Biochemist: The surface this binder covers is a stretch of helix and the neighbouring strands on a DUF3284 domain-containing protein from Erysipelotrichaceae. The binder is a 76-residue minibinder.

The target sequence is: MIINRKLNVSDEELFDYIVKLFRQEIKKQGFGDVRIQDFYKGLVLKKSIQNQEENRSYSFTIAEYDRPKRIKIIYTTSKGTRFVDYRIRHKKDFVCDVEYEEDIVAKNLRMRLKAMNNDAKTRKNMAKSIKAIEQDIISKRQQDHPMETNLFSE

The starting binder is: MSKKELTAELKAAAHALGLNDEEFNDVMVGLRAAVAKDGDITTPESYRETFQAIAKEYASGDPKDADIYEEFKKFQ

Computed backbone of the complex, before any changes:
Amino acid sequence: MIINRKLNVSDEELFDYIVKLFRQEIKKQGFGDVRIQDFYKGLVLKKSIQNQEENRSYSFTIAEYDRPKRIKIIYTTSKGTRFVDYRIRHKKDFVCDVEYEEDIVAKNLRMRLKAMNNDAKTRKNMAKSIKAIEQDIISKRQQDHPMETNLFSE
Amino acid sequence: MSKKELTAELKAAAHALGLNDEEFNDVMVGLRAAVAKDGDITTPESYRETFQAIAKEYASGDPKDADIYEEFKKFQ
């Protein structure tokens, strides 16, 4: 699944926001707390879940890392692999193009067909997420700059 | 044979394999993809044969794999 959008944020703002989101999710999923200086191409984080019902290994890999142009991650389990790939291009000050790609490479048919059956919903949800990221970046930029003049329309 | 009659027949075949309606819908996505790729799938008999092959492979899998799929979707 591929989404292309033009955003009213800089390539650097978008990239740094995406890295922040990945760091938050890495911590939430129990891979540990990874500092931004520890992000690099080839980083592999592993965890194991072992209980009465399951014994599984998971890995998170940074496959590509070229700030502010590209970040690609690979999330691997015994059942399959999911990749997420952001390609960001500078357009002008505070404007960039983003290409978001995700795919699931699964060995079993149930996972493959479930992914295909949900493709439209996945596109819609991701498009909303990209828009929310843009809006949050713009909002926080305004917090860092004092109001210069009164707003008026007449 | 109408498209509606064929769909009902395929659903009954899925239920005979122990698949529920949601799982039937997943198999139907596979059938539609196969038909789009293979121009030789044009008759009710070829639809049934293709569906049965996909449904049997689907049914041989672990039902819990659908839950694992939702776990994959947590990363963006």

What holds them together?

Structural biologist: The structures and the effects of every replacement are computed, not measured. The binder's E23, D26 and D65 form salt bridges with the target's R110, K114 and K79. Its second and third helices lie against the helical stretch, while its fourth helix and tail reach the strands. Each design is compared with the parent, the best sequence so far.

Biochemist: For predicted binding, is E to A at position 57 an upgrade or a downgrade?

Structural biologist: A large downgrade. E57, in the binder's third helix, rests against the target's L109, and with alanine no reliable complex emerges. That modest contact hardly explains so large a loss.

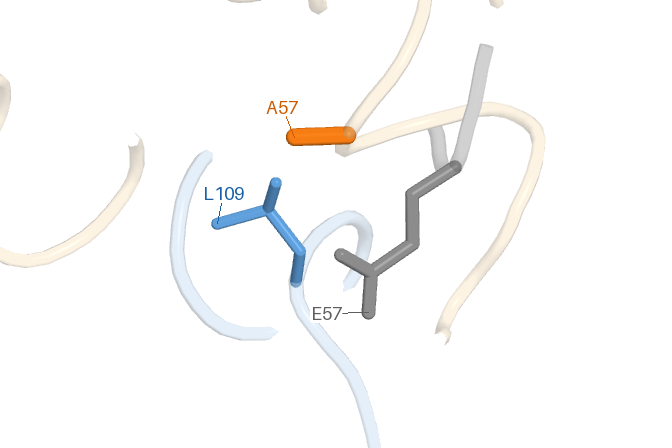
E to A at position 57 beside the target's L109, with the old side chain gray, the new one orange and target residues blue. These views use one predicted model apiece and draw its polar contacts as dashes; the discussion ignores those that don't recur across predictions.

Biochemist: Is binding lost with F to A at position 75?

Structural biologist: No, it's predicted to be preserved. This tail phenylalanine lies against the target's E25, Q29, F31, F60 and Y75, whereas alanine only grazes Q29. The ring appears dispensable despite all it touches.

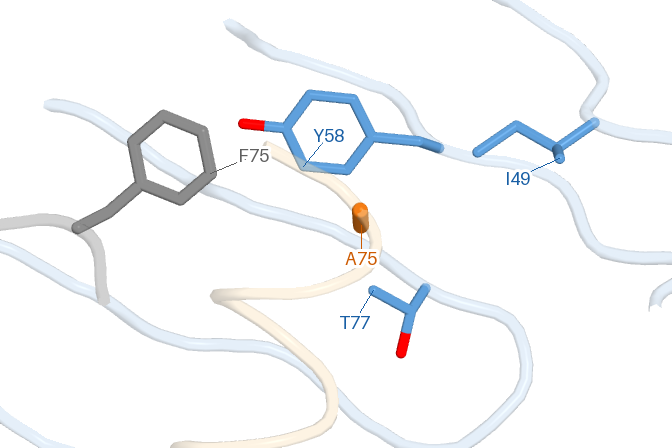
F to A at position 75, with the old binder laid onto the new pose, near the target's I49, Y58 and T77.

Biochemist: Would E to F at position 57 hurt how the binder sticks?

Structural biologist: Yes, it's predicted to hurt badly. A ring might seem a good partner for the target's L109, yet the binder's placement becomes uncertain. Neither a small nor a bulky nonpolar residue stands in for this glutamate.

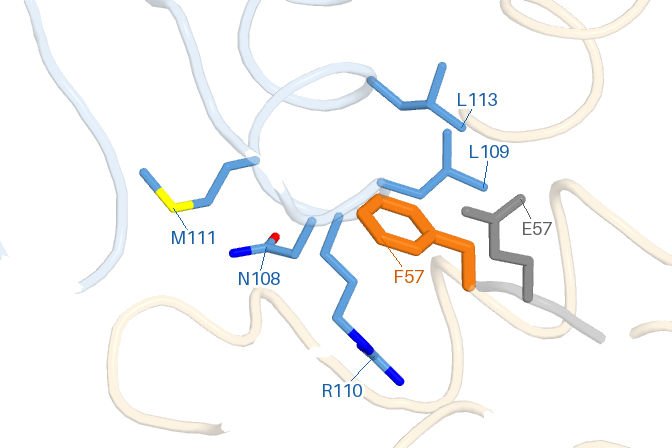
E to F at position 57, laid onto the earlier pose, near the target's L109, R110 and L113.

Biochemist: Is F to Y at position 72 an upgrade or a downgrade?

Structural biologist: Neither; a sideways move in predicted binding. In the fourth helix, tyrosine keeps phenylalanine's contacts with the target's R82, I104 and M111 but gives up Y75, T77 and G80. The added hydroxyl brings no evident benefit.

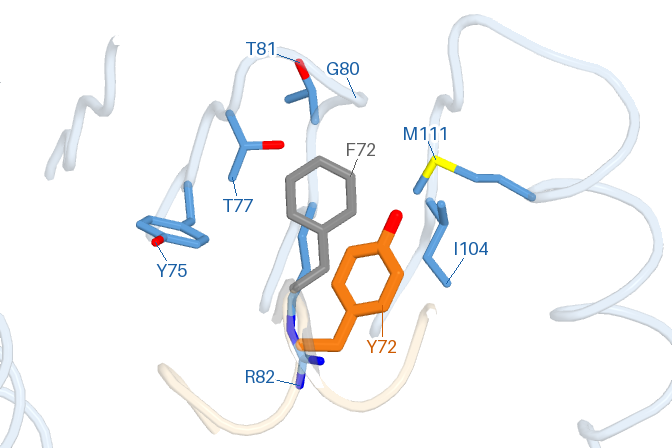
F to Y at position 72, among the target's Y75, T77, R82, I104 and M111.

Biochemist: Is binding lost with A to D at position 59?

Structural biologist: No, it's expected to hold. Both residues in this third-helix position merely brush the target's R110, and the new charge makes no salt bridge.

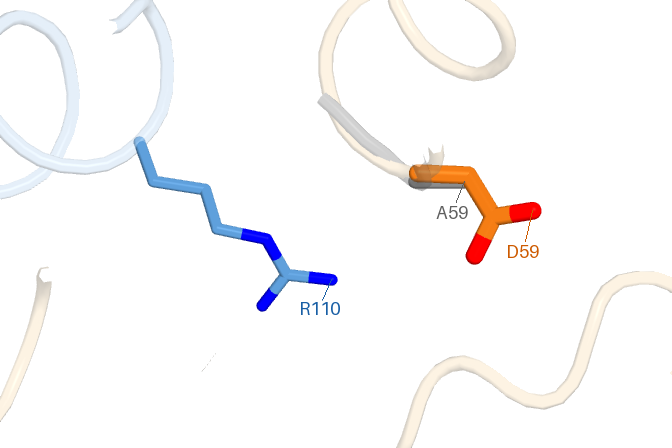
A to D at position 59, near the target's R110.

Biochemist: Would Y to K at position 58 hurt?

Structural biologist: Yes, severely, by prediction. The binder's Y58, in the third helix, sits against the target's R110 and L113, with a backbone hydrogen bond to R110. Lysine yields no trustworthy complex, plausibly because it removes the ring and puts positive charge beside an arginine.

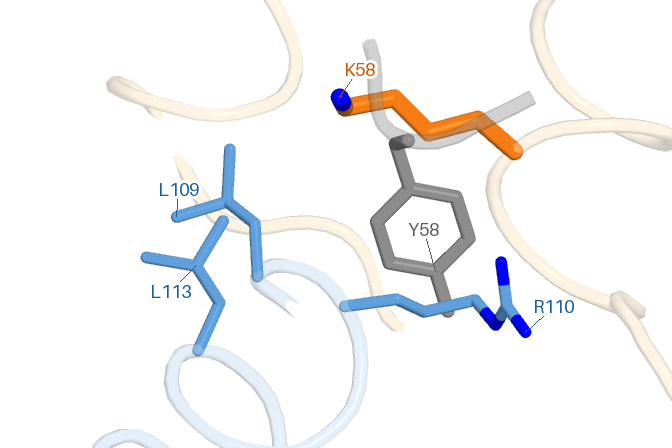
Y to K at position 58, beside the target's L109, R110 and L113.

Biochemist: Are I to V at position 68 and E to I at position 71 together an upgrade or a downgrade?

Structural biologist: Neither; predicted binding is about level. In the fourth helix, I68 leans on the target's R56 and K79, while E71 forms a salt bridge with R56 and a hydrogen bond with the target's Y58. Their replacements make only glancing contact, so those interactions seem expendable.

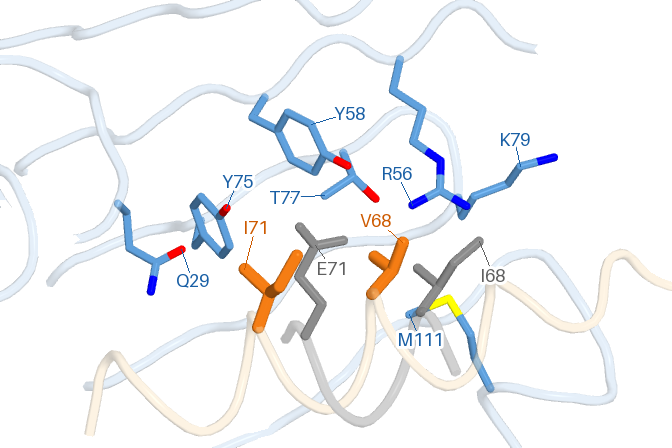
I to V at position 68 and E to I at position 71, near the target's R56, Y58 and K79.

Biochemist: Is binding lost with D to Q at position 26?

Structural biologist: Yes, predicted binding declines. From the second helix, aspartate forms a salt bridge with the target's K114 and a hydrogen bond with N117. Neutral glutamine makes neither, which suggests that the short acidic side chain matters.

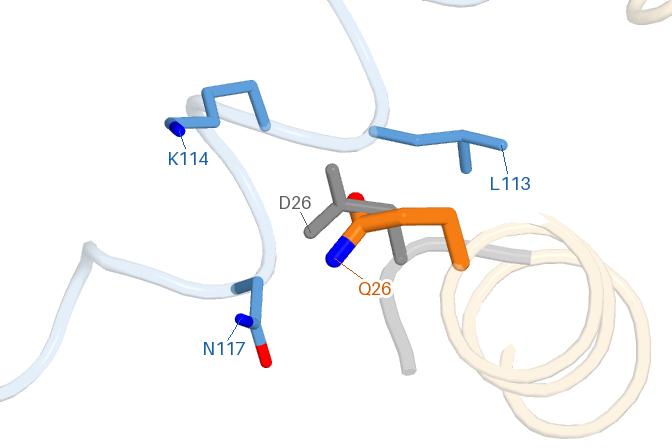
D to Q at position 26, beside the target's L113, K114 and N117.

Biochemist: Would D to E at position 65 with A to Y at position 66 hurt?

Structural biologist: Yes, they're predicted to hurt. In this binder loop, glutamate keeps aspartate's bonds to the target's K79 and N108, and tyrosine adds packing against I104, M111, K114 and A115. The contacts don't explain the decline, and neither replacement can be singled out.

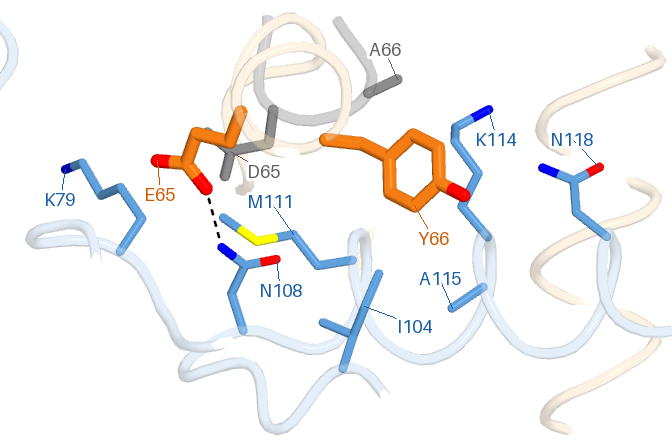
D to E at position 65 and A to Y at position 66, near the target's K79, N108, M111 and K114.

Biochemist: Is Y to R at position 69 an upgrade or a downgrade?

Structural biologist: A predicted upgrade, and this becomes the parent. Like tyrosine, the fourth-helix arginine lies against the target's I104 and A115. It also reaches T122, donates a hydrogen bond to the A115 backbone and forms a salt bridge with D119. Its long stem and charged tip probably suit a nonpolar patch with an acidic edge. Elsewhere, the binder's Y58 gains a hydrogen bond to the target's K114, while E71 loses its salt bridge.

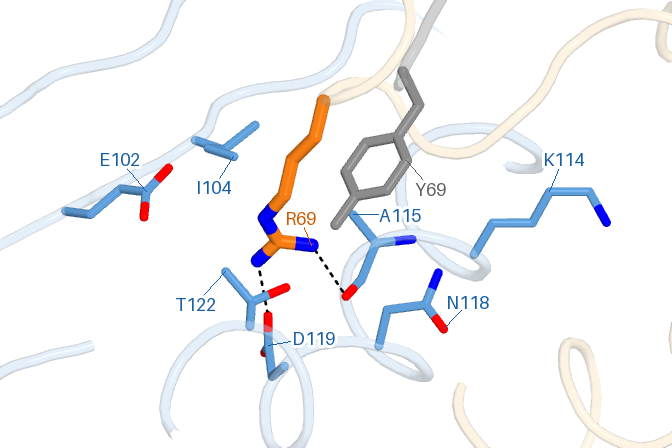
Y to R at position 69, among the target's I104, A115, D119 and T122.

Biochemist: Is binding lost with A to E at position 33?

Structural biologist: No, it's preserved in the prediction. This second-helix alanine just skims the target's M116. Glutamate rests on it and forms a salt bridge with R112, but the parent stays. An extra charge pair need not pay, perhaps because water competes for it.

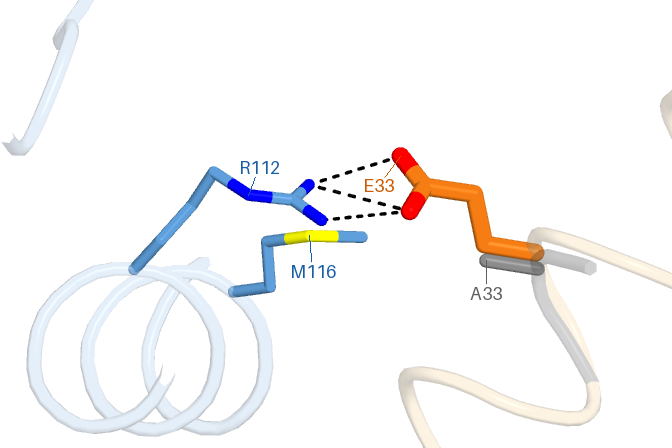
A to E at position 33, beside the target's R112 and M116.

Biochemist: Would Y to W at position 58 with K to E at position 74 hurt?

Structural biologist: Yes, predicted binding suffers. Tryptophan still covers the target's R110 and L113 but lacks tyrosine's hydrogen bond to K114. In the tail, glutamate turns a like-charge encounter with the target's R56 into a salt bridge. The missing hydrogen bond may outweigh that, though the effects can't be separated.

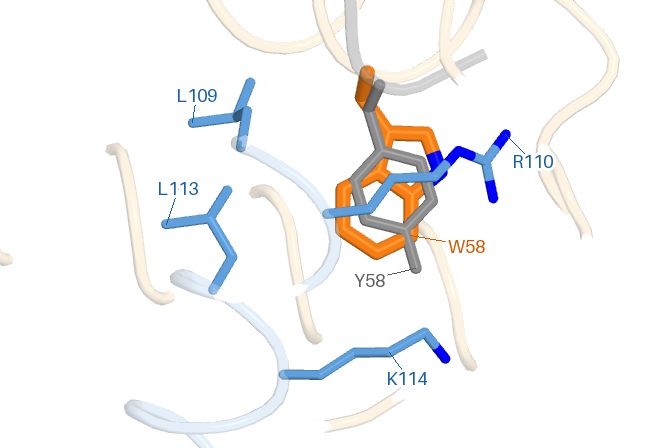
Y to W at position 58, beside the target's R110, L113 and K114.

Biochemist: Are Y to E at position 58 and F to L at position 72 an upgrade or a downgrade?

Structural biologist: A steep predicted downgrade, with no dependable binding arrangement. The binder loses one ring from the target's R110 and L113, and another from the strand surface around Y75, T77 and R82. Either loss could be responsible.

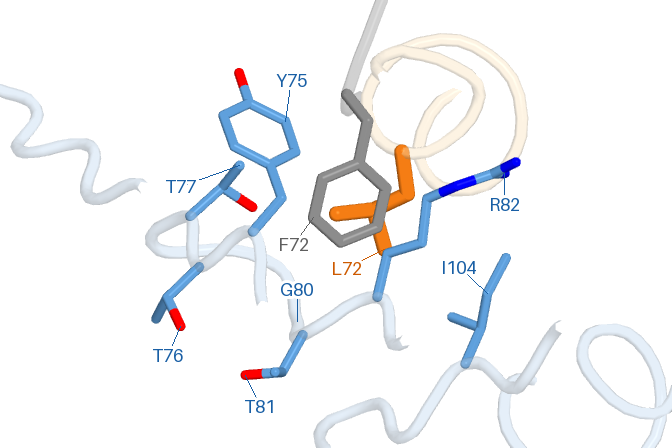
F to L at position 72, among the target's Y75, T77 and R82.

Biochemist: Is binding lost with D to E at position 62?

Structural biologist: Yes, it's computed to weaken. Either loop residue makes a backbone hydrogen bond with the target's R110, but with glutamate the binder's D65 loses its salt bridge to K79. The longer side chain may unsettle the loop.

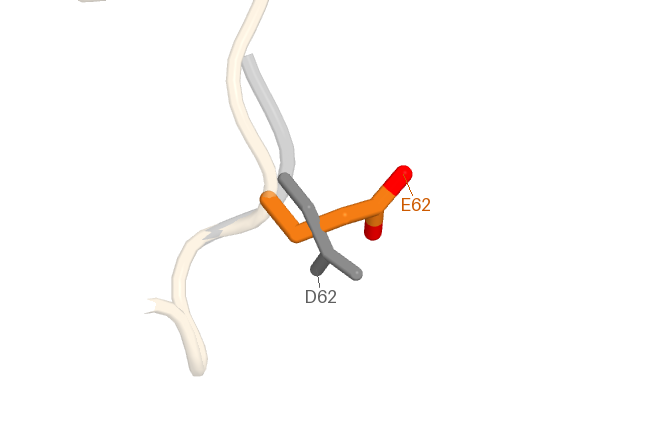
D to E at position 62, with no target residue close enough to be drawn.

Biochemist: Would E to V at position 57 with A to I at position 66 hurt?

Structural biologist: Yes, they're predicted to hurt greatly, leaving the docking unresolved. In the parent, E57 meets the target's L109, and A66 lightly touches M111 and K114. The earlier losses at position 57 make valine a suspect, but isoleucine may contribute.

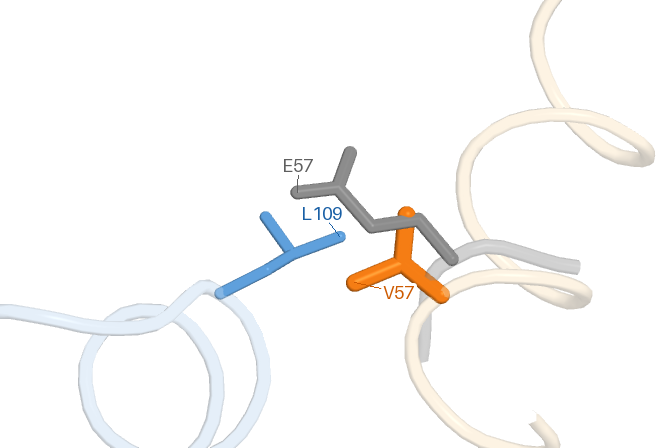
E to V at position 57, laid onto the earlier pose, beside the target's L109.

Biochemist: Is V to R at position 29 an upgrade or a downgrade?

Structural biologist: A predicted downgrade. Both residues reach from the second helix to the target's M116 and N117. Arginine adds a hydrogen bond to N117, but the binder's D26 loses its own, so the newcomer may simply displace a useful partner.

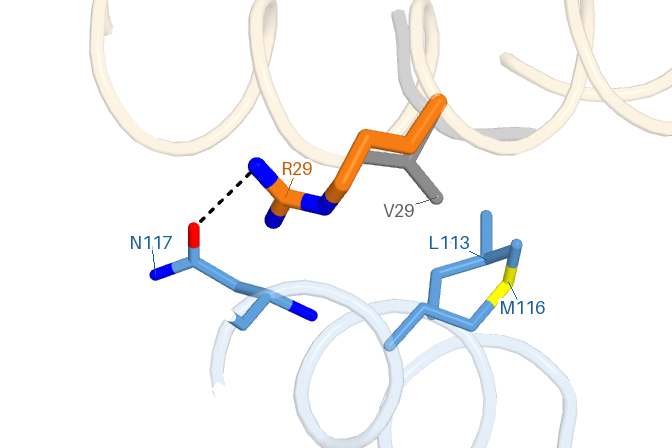
V to R at position 29, beside the target's M116 and N117.

Biochemist: Is binding lost with N to H at position 25 and D to Q at position 65?

Structural biologist: Yes, it's expected to decline. Position 25, in the second helix, only grazes the target's N117 either way. Glutamine at 65 keeps the hydrogen bond to N108 but loses the K79 salt bridge and the R110 packing. That is the likelier cause, though it isn't isolated.

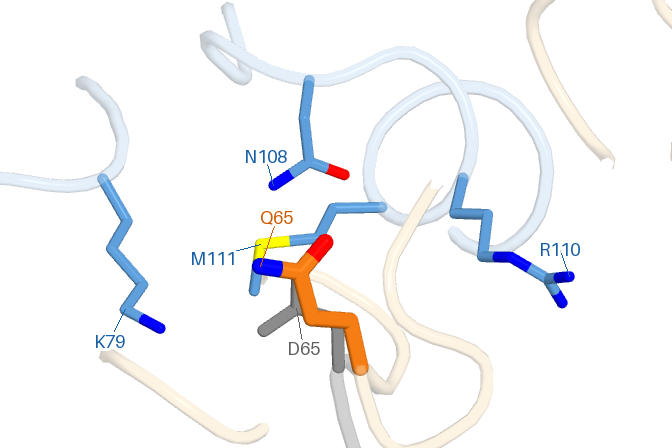
D to Q at position 65, near the target's K79, N108, R110 and M111.

Biochemist: Would A to G at position 66 with F to P at position 75 hurt?

Structural biologist: No, they're predicted to help, and both pass into the new parent. Glycine, like alanine, scarcely meets the target's M111 and K114. Proline gives up the ring's packing, which in the outgoing parent involves the target's K47, I49, S57, Y58 and T77, for a backbone hydrogen bond with R56. The binder's Q76 also settles against Q29. A more flexible loop or a stiffer tail could explain the gain.

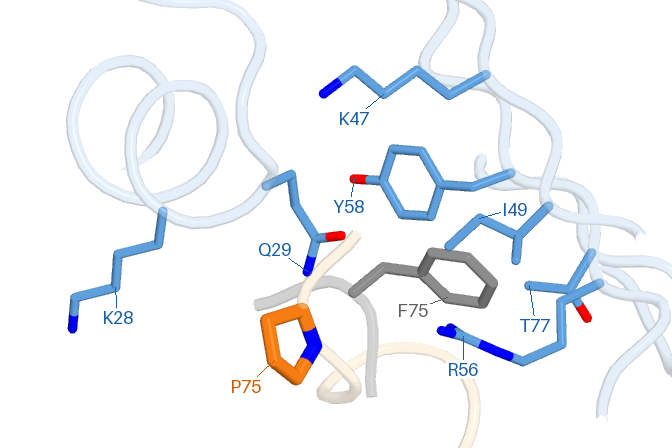
F to P at position 75, near the target's Q29, I49, R56 and Y58.

Biochemist: Is Q to M at position 76 an upgrade or a downgrade?

Structural biologist: An upgrade in predicted binding, so it is kept. The terminal glutamine touches the target's Q29 and Y58. Methionine makes a backbone hydrogen bond with Q29 and spreads across the target's K47, S48, I49, R56, S57 and Y58. Its flexible, nonpolar side chain seems to fill much of the patch that phenylalanine vacated.

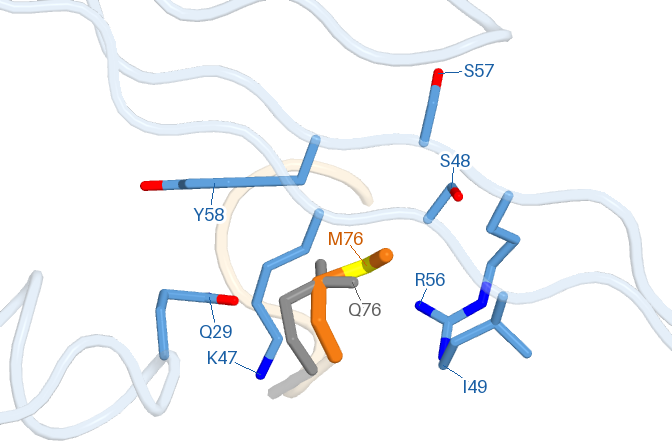
Q to M at position 76, among the target's Q29, K47, I49, R56 and Y58.

Biochemist: Which design comes out best overall?

Structural biologist: That last one, carrying G66, R69, P75 and M76. It is predicted to bind far better than the start, with a confidently modelled interface.

Its sequence is: MSKKELTAELKAAAHALGLNDEEFNDVMVGLRAAVAKDGDITTPESYRETFQAIAKEYASGDPKDGDIREEFKKPM

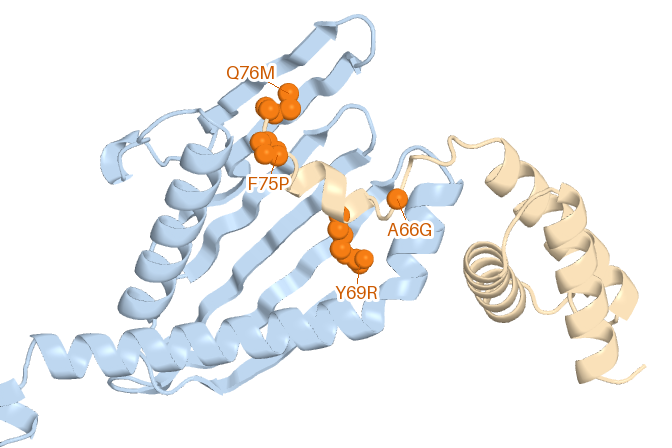
The final complex, with the target pale blue, the binder pale orange and side chains that differ from the start as orange spheres.

Biochemist: So what does this target want from a binder?

Structural biologist: Along the target's helical stretch and nearby loop, the predictions favor aspartates at binder positions 26 and 65, facing K114 and K79, with tyrosine at 58 against R110 and L113. They favor keeping E57, V29 and D62, and placing arginine at 69 to reach the target's D119. On the strands, they accept phenylalanine or tyrosine at 72 and prefer methionine at 76, in a design with glycine at 66 and proline at 75.

They argue against nonpolar replacements at 57, lysine at 58, arginine at 29, a longer acid at 62 and removing the charge at 26. Bulk at 66 and changes at 65 also look unfavorable, though only in paired replacements. Added contacts alone are a poor guide, so the predictions favor additions that leave the existing anchors intact.